Biochemist: The target is a polymerase beta nucleotidyltransferase domain-containing protein from Chloroflexota: MSHHISPEQLARYRETHRKRREARARALAARREQAWAEARKAARLLKEEFGAQRVVLFGSLVREGGRFFDERSDIDLAVWGMGWRDLLRAWSRLNASPFTFAFDVMLIEDARPSLRERIEHEGVNL

The starting antibody Fv, numbered sequentially along each chain, is: VH: QVQLVQSGGGVVQPGRSLKLSCLASGYTLTNSWMNWVKQRPGRGLEWIGRIHFSSGSLHYNQDFKDRFTISRDKSKNTLYLQMNSLRPEDTAVYYCARDGGYGLGDWGQGTLVTVSS VL: DIQMTQSPSTLSASVGDRVTITCKASENYLAGKSWYQQKPGKAPKLLIYGADILQTGVPSRFSGSGSGTDFTLTISSLQPDDFATYYCGQLFRKSLTFGQGTKVEVK

Structure prediction before any mutation:
């Protein structure tokens, strides 16, 4: 790179970069909204058809307003009142239309006490 | 029925790169987890990682994360494995496999990669 | 991560024998337990998922069982087509681990 970039060239570079960052932020915000919608549908399905007593959304979608939720992120759910066989039966439904996100469903029995406490403190009941 | 057809293997020198392909036919992979599995000659199966085809969510075996990248092209119904900085121990058959539940139910035919000087 | 210990490494058997292969995981996990069959030059084939559910098209002489860290594959009456290498698998917390394999060969 030249050490003598003109003020006009620098301004154009900064404007292009700013526009790209804003477009990405809008795309991620829309993705978070869609992920919340799918999380609520999944929670309804798990409770109404597969015996879940409680479903809690946690992880990157919830933490700090979803700041860390990106294109590679799963939707993390913790469930109470389901066994592992119930989860197997539900999996085919969660892996089909209308769902488009990857779900990581944790039975609360599989969470160590420290993770369980974080889910209770930071998670959102669905 | 899903058919997974693999391509892109061959003989390469150490330090080089190679990109493997896995084409699904007769089925759209939209909500599938697609996996890569390595098998060295005369050895067992070793999981590399997987990608959720519609969302792009990625999970890696930590042993491979630094040199191997999993990707996909939804419009071509194709899974990829990019292998960089190849070593002789990367000599193996590489399988793609579709997770239809809590197991790998559909497998490609395998692609041989040979890394030798 | 999860380590899988599969035993035995090699098993000599005759047609008609009852064959049992065992896997022990390093951690107790509730789901994701599976069994695969592989013949030379061929891709693996899923036999059992969810610890005890037969994949479509798998003969009923194959069965799975177990809970916690231990799970088994049983072939109730070995057939000529069953001489192969078998692998257990465990999917948990976004990771899949295979056992080292059991070769079932002609006695």

Structural biologist: Every structure and binding change here comes from a computed prediction, not a measurement.

Biochemist: The first round changes heavy-chain S to D at position 57 and Y to F at 102. Is predicted binding lower or higher?

Structural biologist: Much lower, with no reliable pose. S57, in CDR-H2, normally hydrogen-bonds to target D74 and the backbone of target R72 and S73, while Y102, in CDR-H3, grazes target L88. An aspartate might repel D74, though the edits can't be separated.

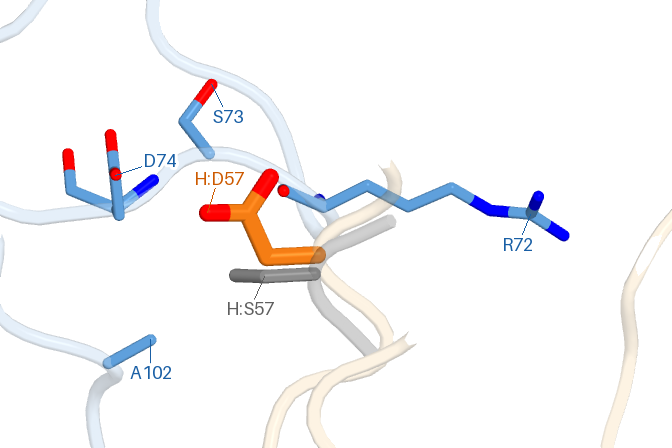
Heavy-chain S to D at 57 near target R72, S73 and D74, with the old side chain gray, the new orange and the target blue. Dashes in these pictures mark polar contacts in a single prediction; some don't hold up in repeat predictions, and the text doesn't count them.

Biochemist: What would you anticipate from light-chain G to L at 50 and A to I at 51?

Structural biologist: A large predicted decline, again without a trustworthy pose. These small CDR-L2 residues brush target W84, and G50 also brushes L88. There may be little room for branched side chains against that helix.

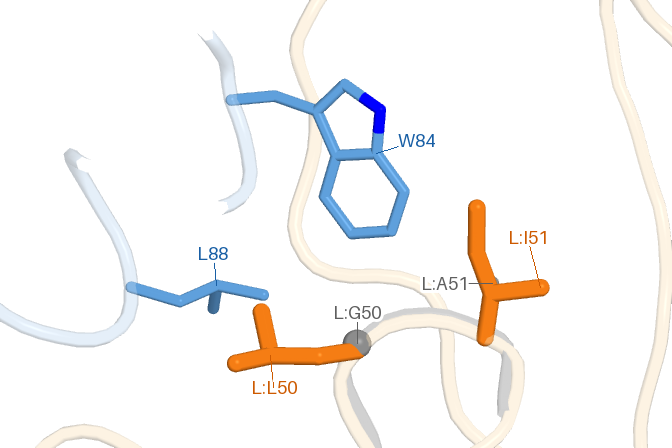
Light-chain G to L at 50 and A to I at 51, laid onto the earlier pose beside target W84 and L88.

Biochemist: Would you keep heavy-chain S to N at 57 with light-chain A to Y at 31?

Structural biologist: Drop it; predicted binding suffers. N57 still bonds to target R72 and D74, and Y31, in CDR-L1, extends alanine's contact with target W84 to L87, L88 and the V105 backbone. But light-chain K94 loses its salt bridges to target D74 and D76, which may outweigh that packing.

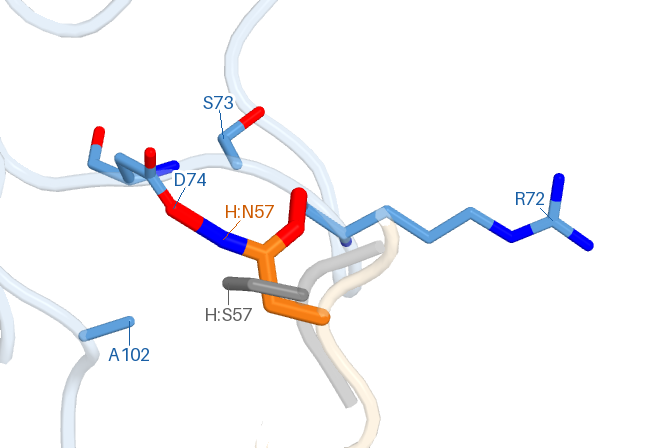
Heavy-chain S to N at 57 beside target R72, S73 and D74.

Biochemist: Does heavy-chain H to Y at 52 with light-chain K to F at 33 destabilize the association?

Structural biologist: No, modelled stability is about the same, and the starting sequence stays the working design. Y52 keeps histidine's contact with target A102, reaches F101 and hydrogen-bonds to N95. Neither residue at 33 steadily touches the target. Heavy-chain S57 loses target D74 and light-chain K94 its bridge to target D104, perhaps cancelling the gains.

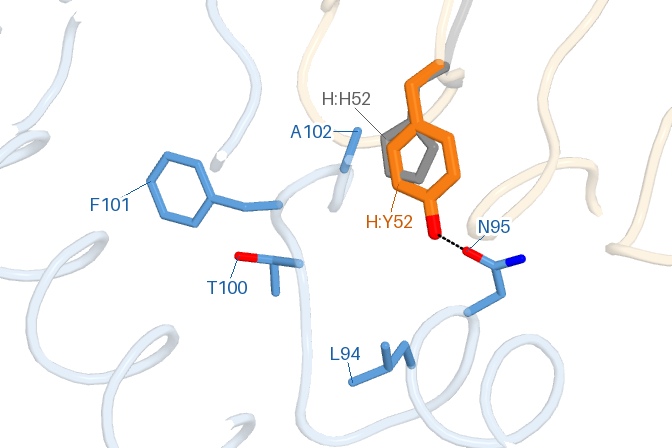
Heavy-chain H to Y at 52 near target N95, F101 and A102.

Biochemist: Is binding lower or higher after heavy-chain S to R at 55 and light-chain F to L at 92?

Structural biologist: Far lower, as predicted. S55 bonds through its backbone to target R31 and touches F101; arginine instead bonds along the target backbone at L94, N95, F99 and F101. L92, in CDR-L3, sits closer against target D110. However, heavy-chain S54 and S57 lose hydrogen bonds and light-chain L30 leaves target W84, so the new contacts may come at their expense.

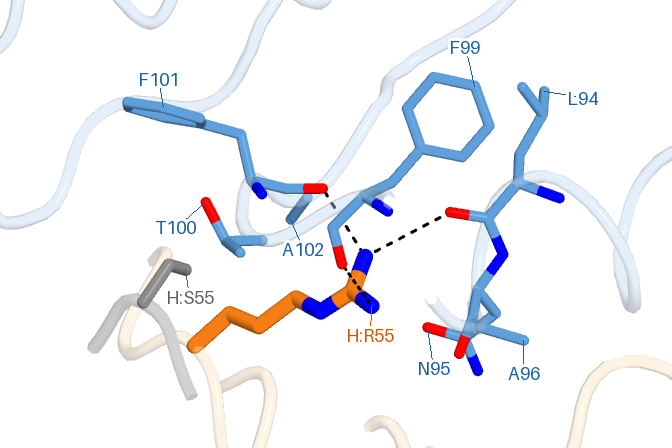
Heavy-chain S to R at 55 among target L94, N95, F99 and F101.

Biochemist: What do you expect from heavy-chain S to T at 54 and Y to F at 102?

Structural biologist: A predicted improvement, making this the working design. F102 nestles against target L87, L88 and W91, where tyrosine only grazed L88. Shedding the hydroxyl plausibly suits that hydrophobic patch, though the edits share the credit. T54 gives up serine's bond to the target T100 backbone, while light-chain Y29 and F92 settle onto target D110 and M106, respectively.

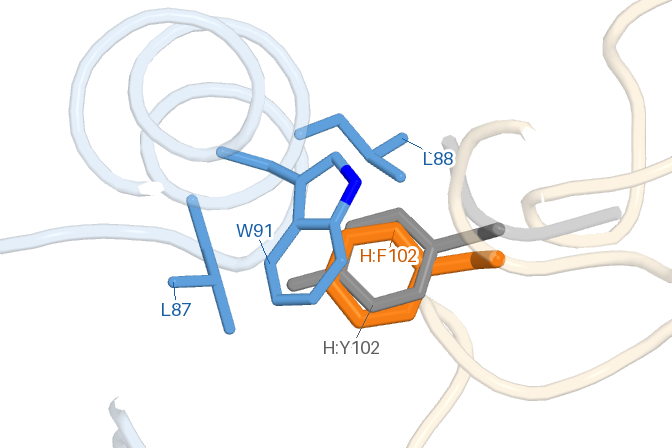
Heavy-chain Y to F at 102 beside target L87, L88 and W91.

Biochemist: Keep or drop heavy-chain S to N at 57 with light-chain G to Y at 50?

Structural biologist: Drop it; predicted binding falls sharply and the pose becomes uncertain. S57 had been bonding to the target S73 backbone. Asparagine there allowed a pose earlier, so I suspect tyrosine crowds target W84 and L88, which glycine just skims.

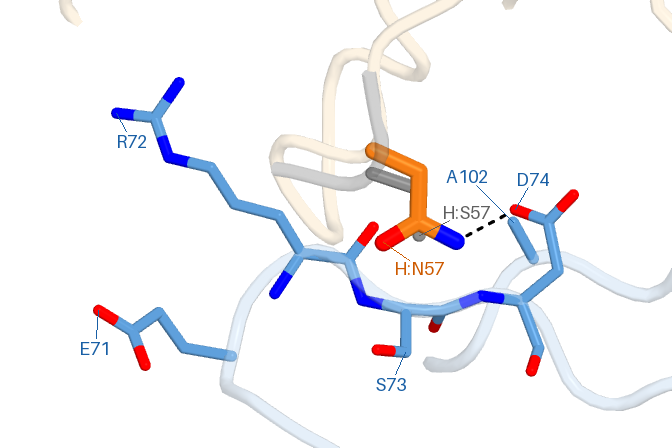
Heavy-chain S to N at 57 near target R72, S73 and D74.

Biochemist: Next come heavy-chain N to Q at 31 and T to I at 54, with light-chain G to L at 50 and R to I at 93. Is the association less stable?

Structural biologist: Yes, far less in the prediction, with no dependable pose. In the working design, heavy-chain N31 rests on target N95, T54 grazes target T100, and light-chain R93 lies against target M106. Enlarging light-chain G50 is a recurring suspect, but any of these edits could contribute.

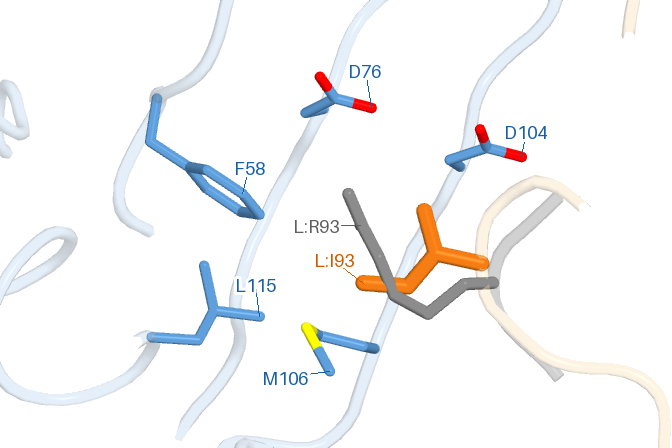
Light-chain R to I at 93 near target D76, D104 and M106.

Biochemist: Where does binding go with heavy-chain G to E at 56 and S to G at 57, plus light-chain N to G at 28 and F to H at 92?

Structural biologist: Much lower in the model, although E56 turns a glancing contact with target R72 into a salt bridge. G57 loses the bond to target S73, G28 loses a faint touch on target D110, and H92 leaves target M106. Heavy-chain L58 also loses its backbone bond to target R72. The new charge pair apparently can't compensate.

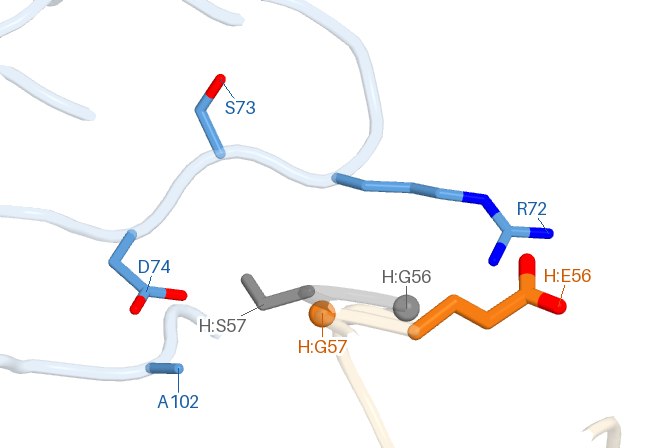
Heavy-chain G to E at 56 and S to G at 57 beside target R72, S73 and D74.

Biochemist: What would you anticipate from heavy-chain G to D at 100 and light-chain Y to F at 29?

Structural biologist: Better predicted binding, so both enter the working design. F29 lies against target L87 and D110 just as tyrosine did, and D100 has no steady contact where glycine brushed target W91. Heavy-chain N31 gains a bond to the target F99 backbone, but light-chain A31 leaves target W84. These contacts don't clearly explain the gain.

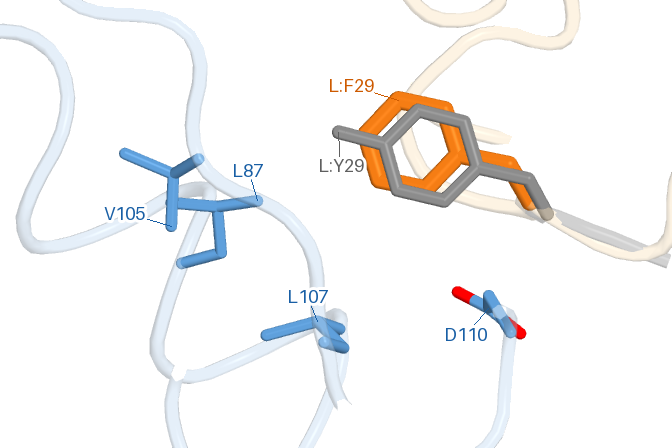
Light-chain Y to F at 29 beside target L87 and D110.

Biochemist: Would you keep heavy-chain G to P at 101 with light-chain S to P at 95?

Structural biologist: No; predicted binding suffers badly. P101 presses on target L88 and W91, where glycine only brushed W91, and position 95 stays out of steady contact. Meanwhile heavy-chain F102 loses target W91, and light-chain F29 and L30 lose target L87 and W84. Proline's rigid backbone may shift the loops.

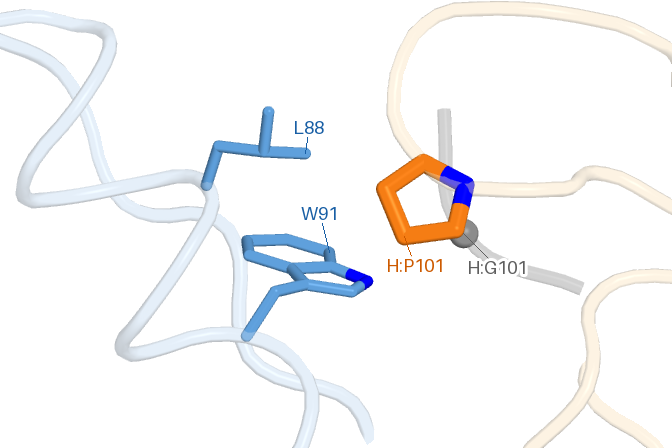
Heavy-chain G to P at 101 beside target L88 and W91.

Biochemist: Do heavy-chain F to Y at 102 and light-chain L to I at 30 make the association less stable?

Structural biologist: Yes, it is predicted to be less stable. I30 keeps leucine's contact with target W84 and adds L107, but Y102 retains only target L88, losing L87 and W91. That supports a preference for phenylalanine without isolating it.

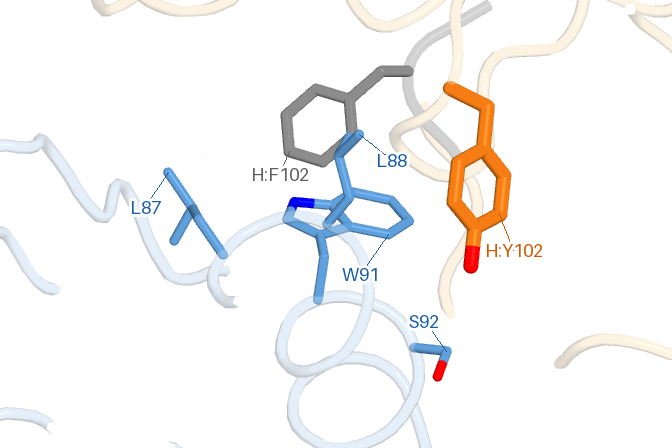
Heavy-chain F to Y at 102 beside target L87, L88 and W91.

Biochemist: Is binding lower or higher after heavy-chain H to Y at 52 and light-chain L to E at 30?

Structural biologist: Neither; the prediction is essentially the same, so the working design stands. Y52 again adds target N95 and F101 to A102. E30 still touches target W84 but brings negative charge near D110, possibly offsetting that gain.

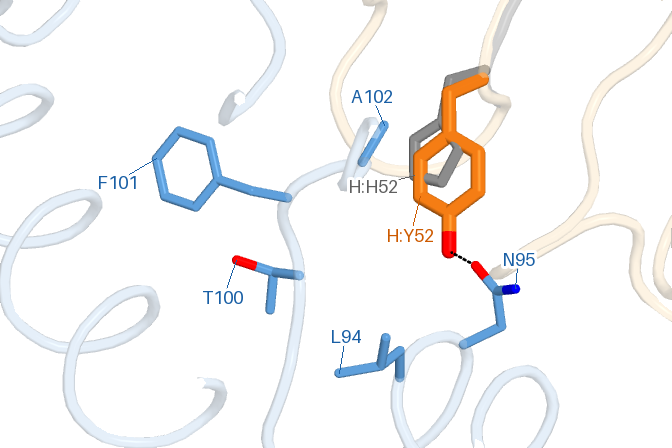
Heavy-chain H to Y at 52 beside target N95, F101 and A102.

Biochemist: What do you expect from heavy-chain G to W at 56 and light-chain A to V at 31?

Structural biologist: A steep predicted decline. W56 leans on target R72, which glycine only skimmed, and V31 trades alanine's contact with target L88 for W84, L87 and L107. The contacts don't account for it, though both sites may prefer small residues.

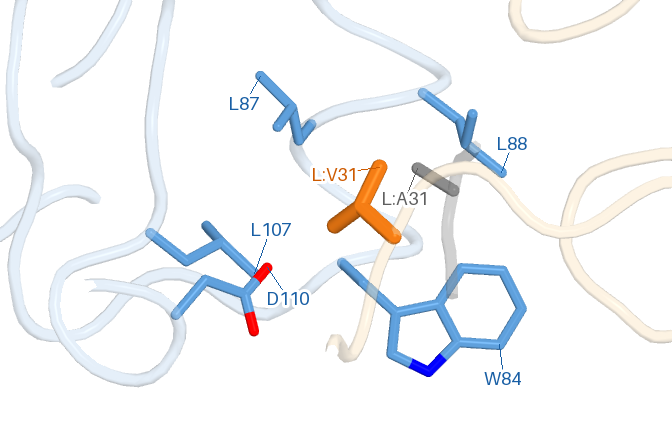
Light-chain A to V at 31 among target W84, L87, L88 and L107.

Biochemist: Keep or drop heavy-chain W to F at 33, H to Y at 52 and D to L at 99, with light-chain L to N at 30?

Structural biologist: Keep it as the working design; predicted binding improves. F33, in CDR-H1, holds target A102 and adds W91. L99 also meets target W91, where aspartate had no steady contact. Y52 covers target F101 and A102, N30 stays on target W84, and heavy-chain R50 gains a salt bridge to target D74. Y52 brought no net gain in earlier pairings, so hydrophobic packing around W91 is a plausible, unisolated explanation.

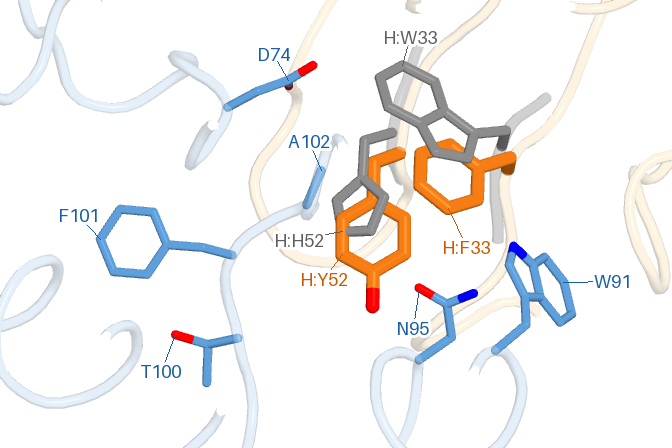
Heavy-chain H to Y at 52 and W to F at 33 near target W91, F101 and A102.

Biochemist: Does heavy-chain T to Q at 54, with light-chain N to F at 30, D to Y at 52 and F to K at 92, destabilize the association?

Structural biologist: Yes, modelled stability drops. Q54 and F30 keep the contacts with target T100 and W84. Light-chain Y52 replaces a salt bridge to target R85 with a hydrogen bond and packing, while K92 leaves target M106 and puts positive charge near R112. Heavy-chain R50 and L99 also lose target D74 and W91. Poorer charge matching may contribute.

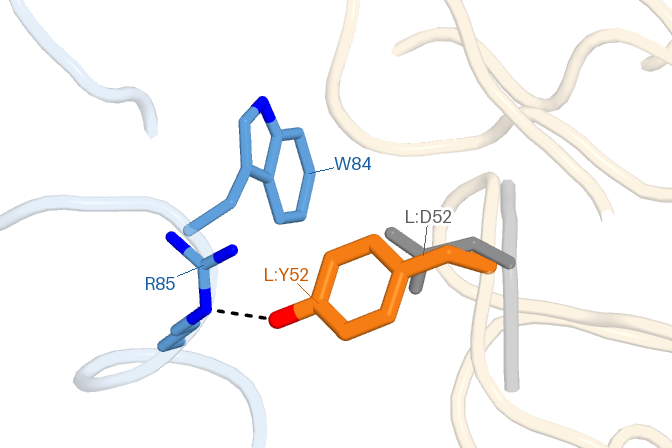
Light-chain D to Y at 52 beside target W84 and R85.

Biochemist: Which design is best overall, and what does this target want?

Structural biologist: The round fifteen design, with a confidently modelled interface and far better predicted binding than the start: VH: QVQLVQSGGGVVQPGRSLKLSCLASGYTLTNSFMNWVKQRPGRGLEWIGRIYFTSGSLHYNQDFKDRFTISRDKSKNTLYLQMNSLRPEDTAVYYCARLDGFGLGDWGQGTLVTVSS VL: DIQMTQSPSTLSASVGDRVTITCKASENFNAGKSWYQQKPGKAPKLLIYGADILQTGVPSRFSGSGSGTDFTLTISSLQPDDFATYYCGQLFRKSLTFGQGTKVEVK

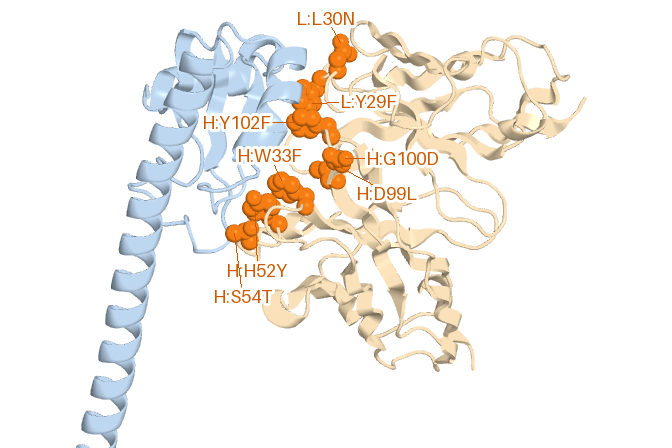
The final complex, with the target pale blue, the binder pale orange and side chains that differ from the start as orange spheres.

Structural biologist: It carries heavy-chain F33, Y52, T54, L99, D100 and F102, and light-chain F29 and N30. The predictions favor hydrophobic side chains against the target's helical L87, L88 and W91, supplied by heavy-chain F33, L99 and F102 and light-chain F29. They also favor aromatic cover from heavy-chain Y52 on target F101 and A102, and light-chain F92 on target M106.

Around that, they favor complementary charges: heavy-chain R50 and light-chain R93 and K94 for target D74, D104 and D76, and light-chain D52 and E27 for target R85 and R112. Heavy-chain S57 provides a small hydrogen-bonding side chain for the target loop from R72 to D74.

Although the edits always come in combinations, the predictions argue against enlarging light-chain G50 or A31, replacing heavy-chain G56 or S57, adding the loop prolines, or buying new contacts at the cost of established ones.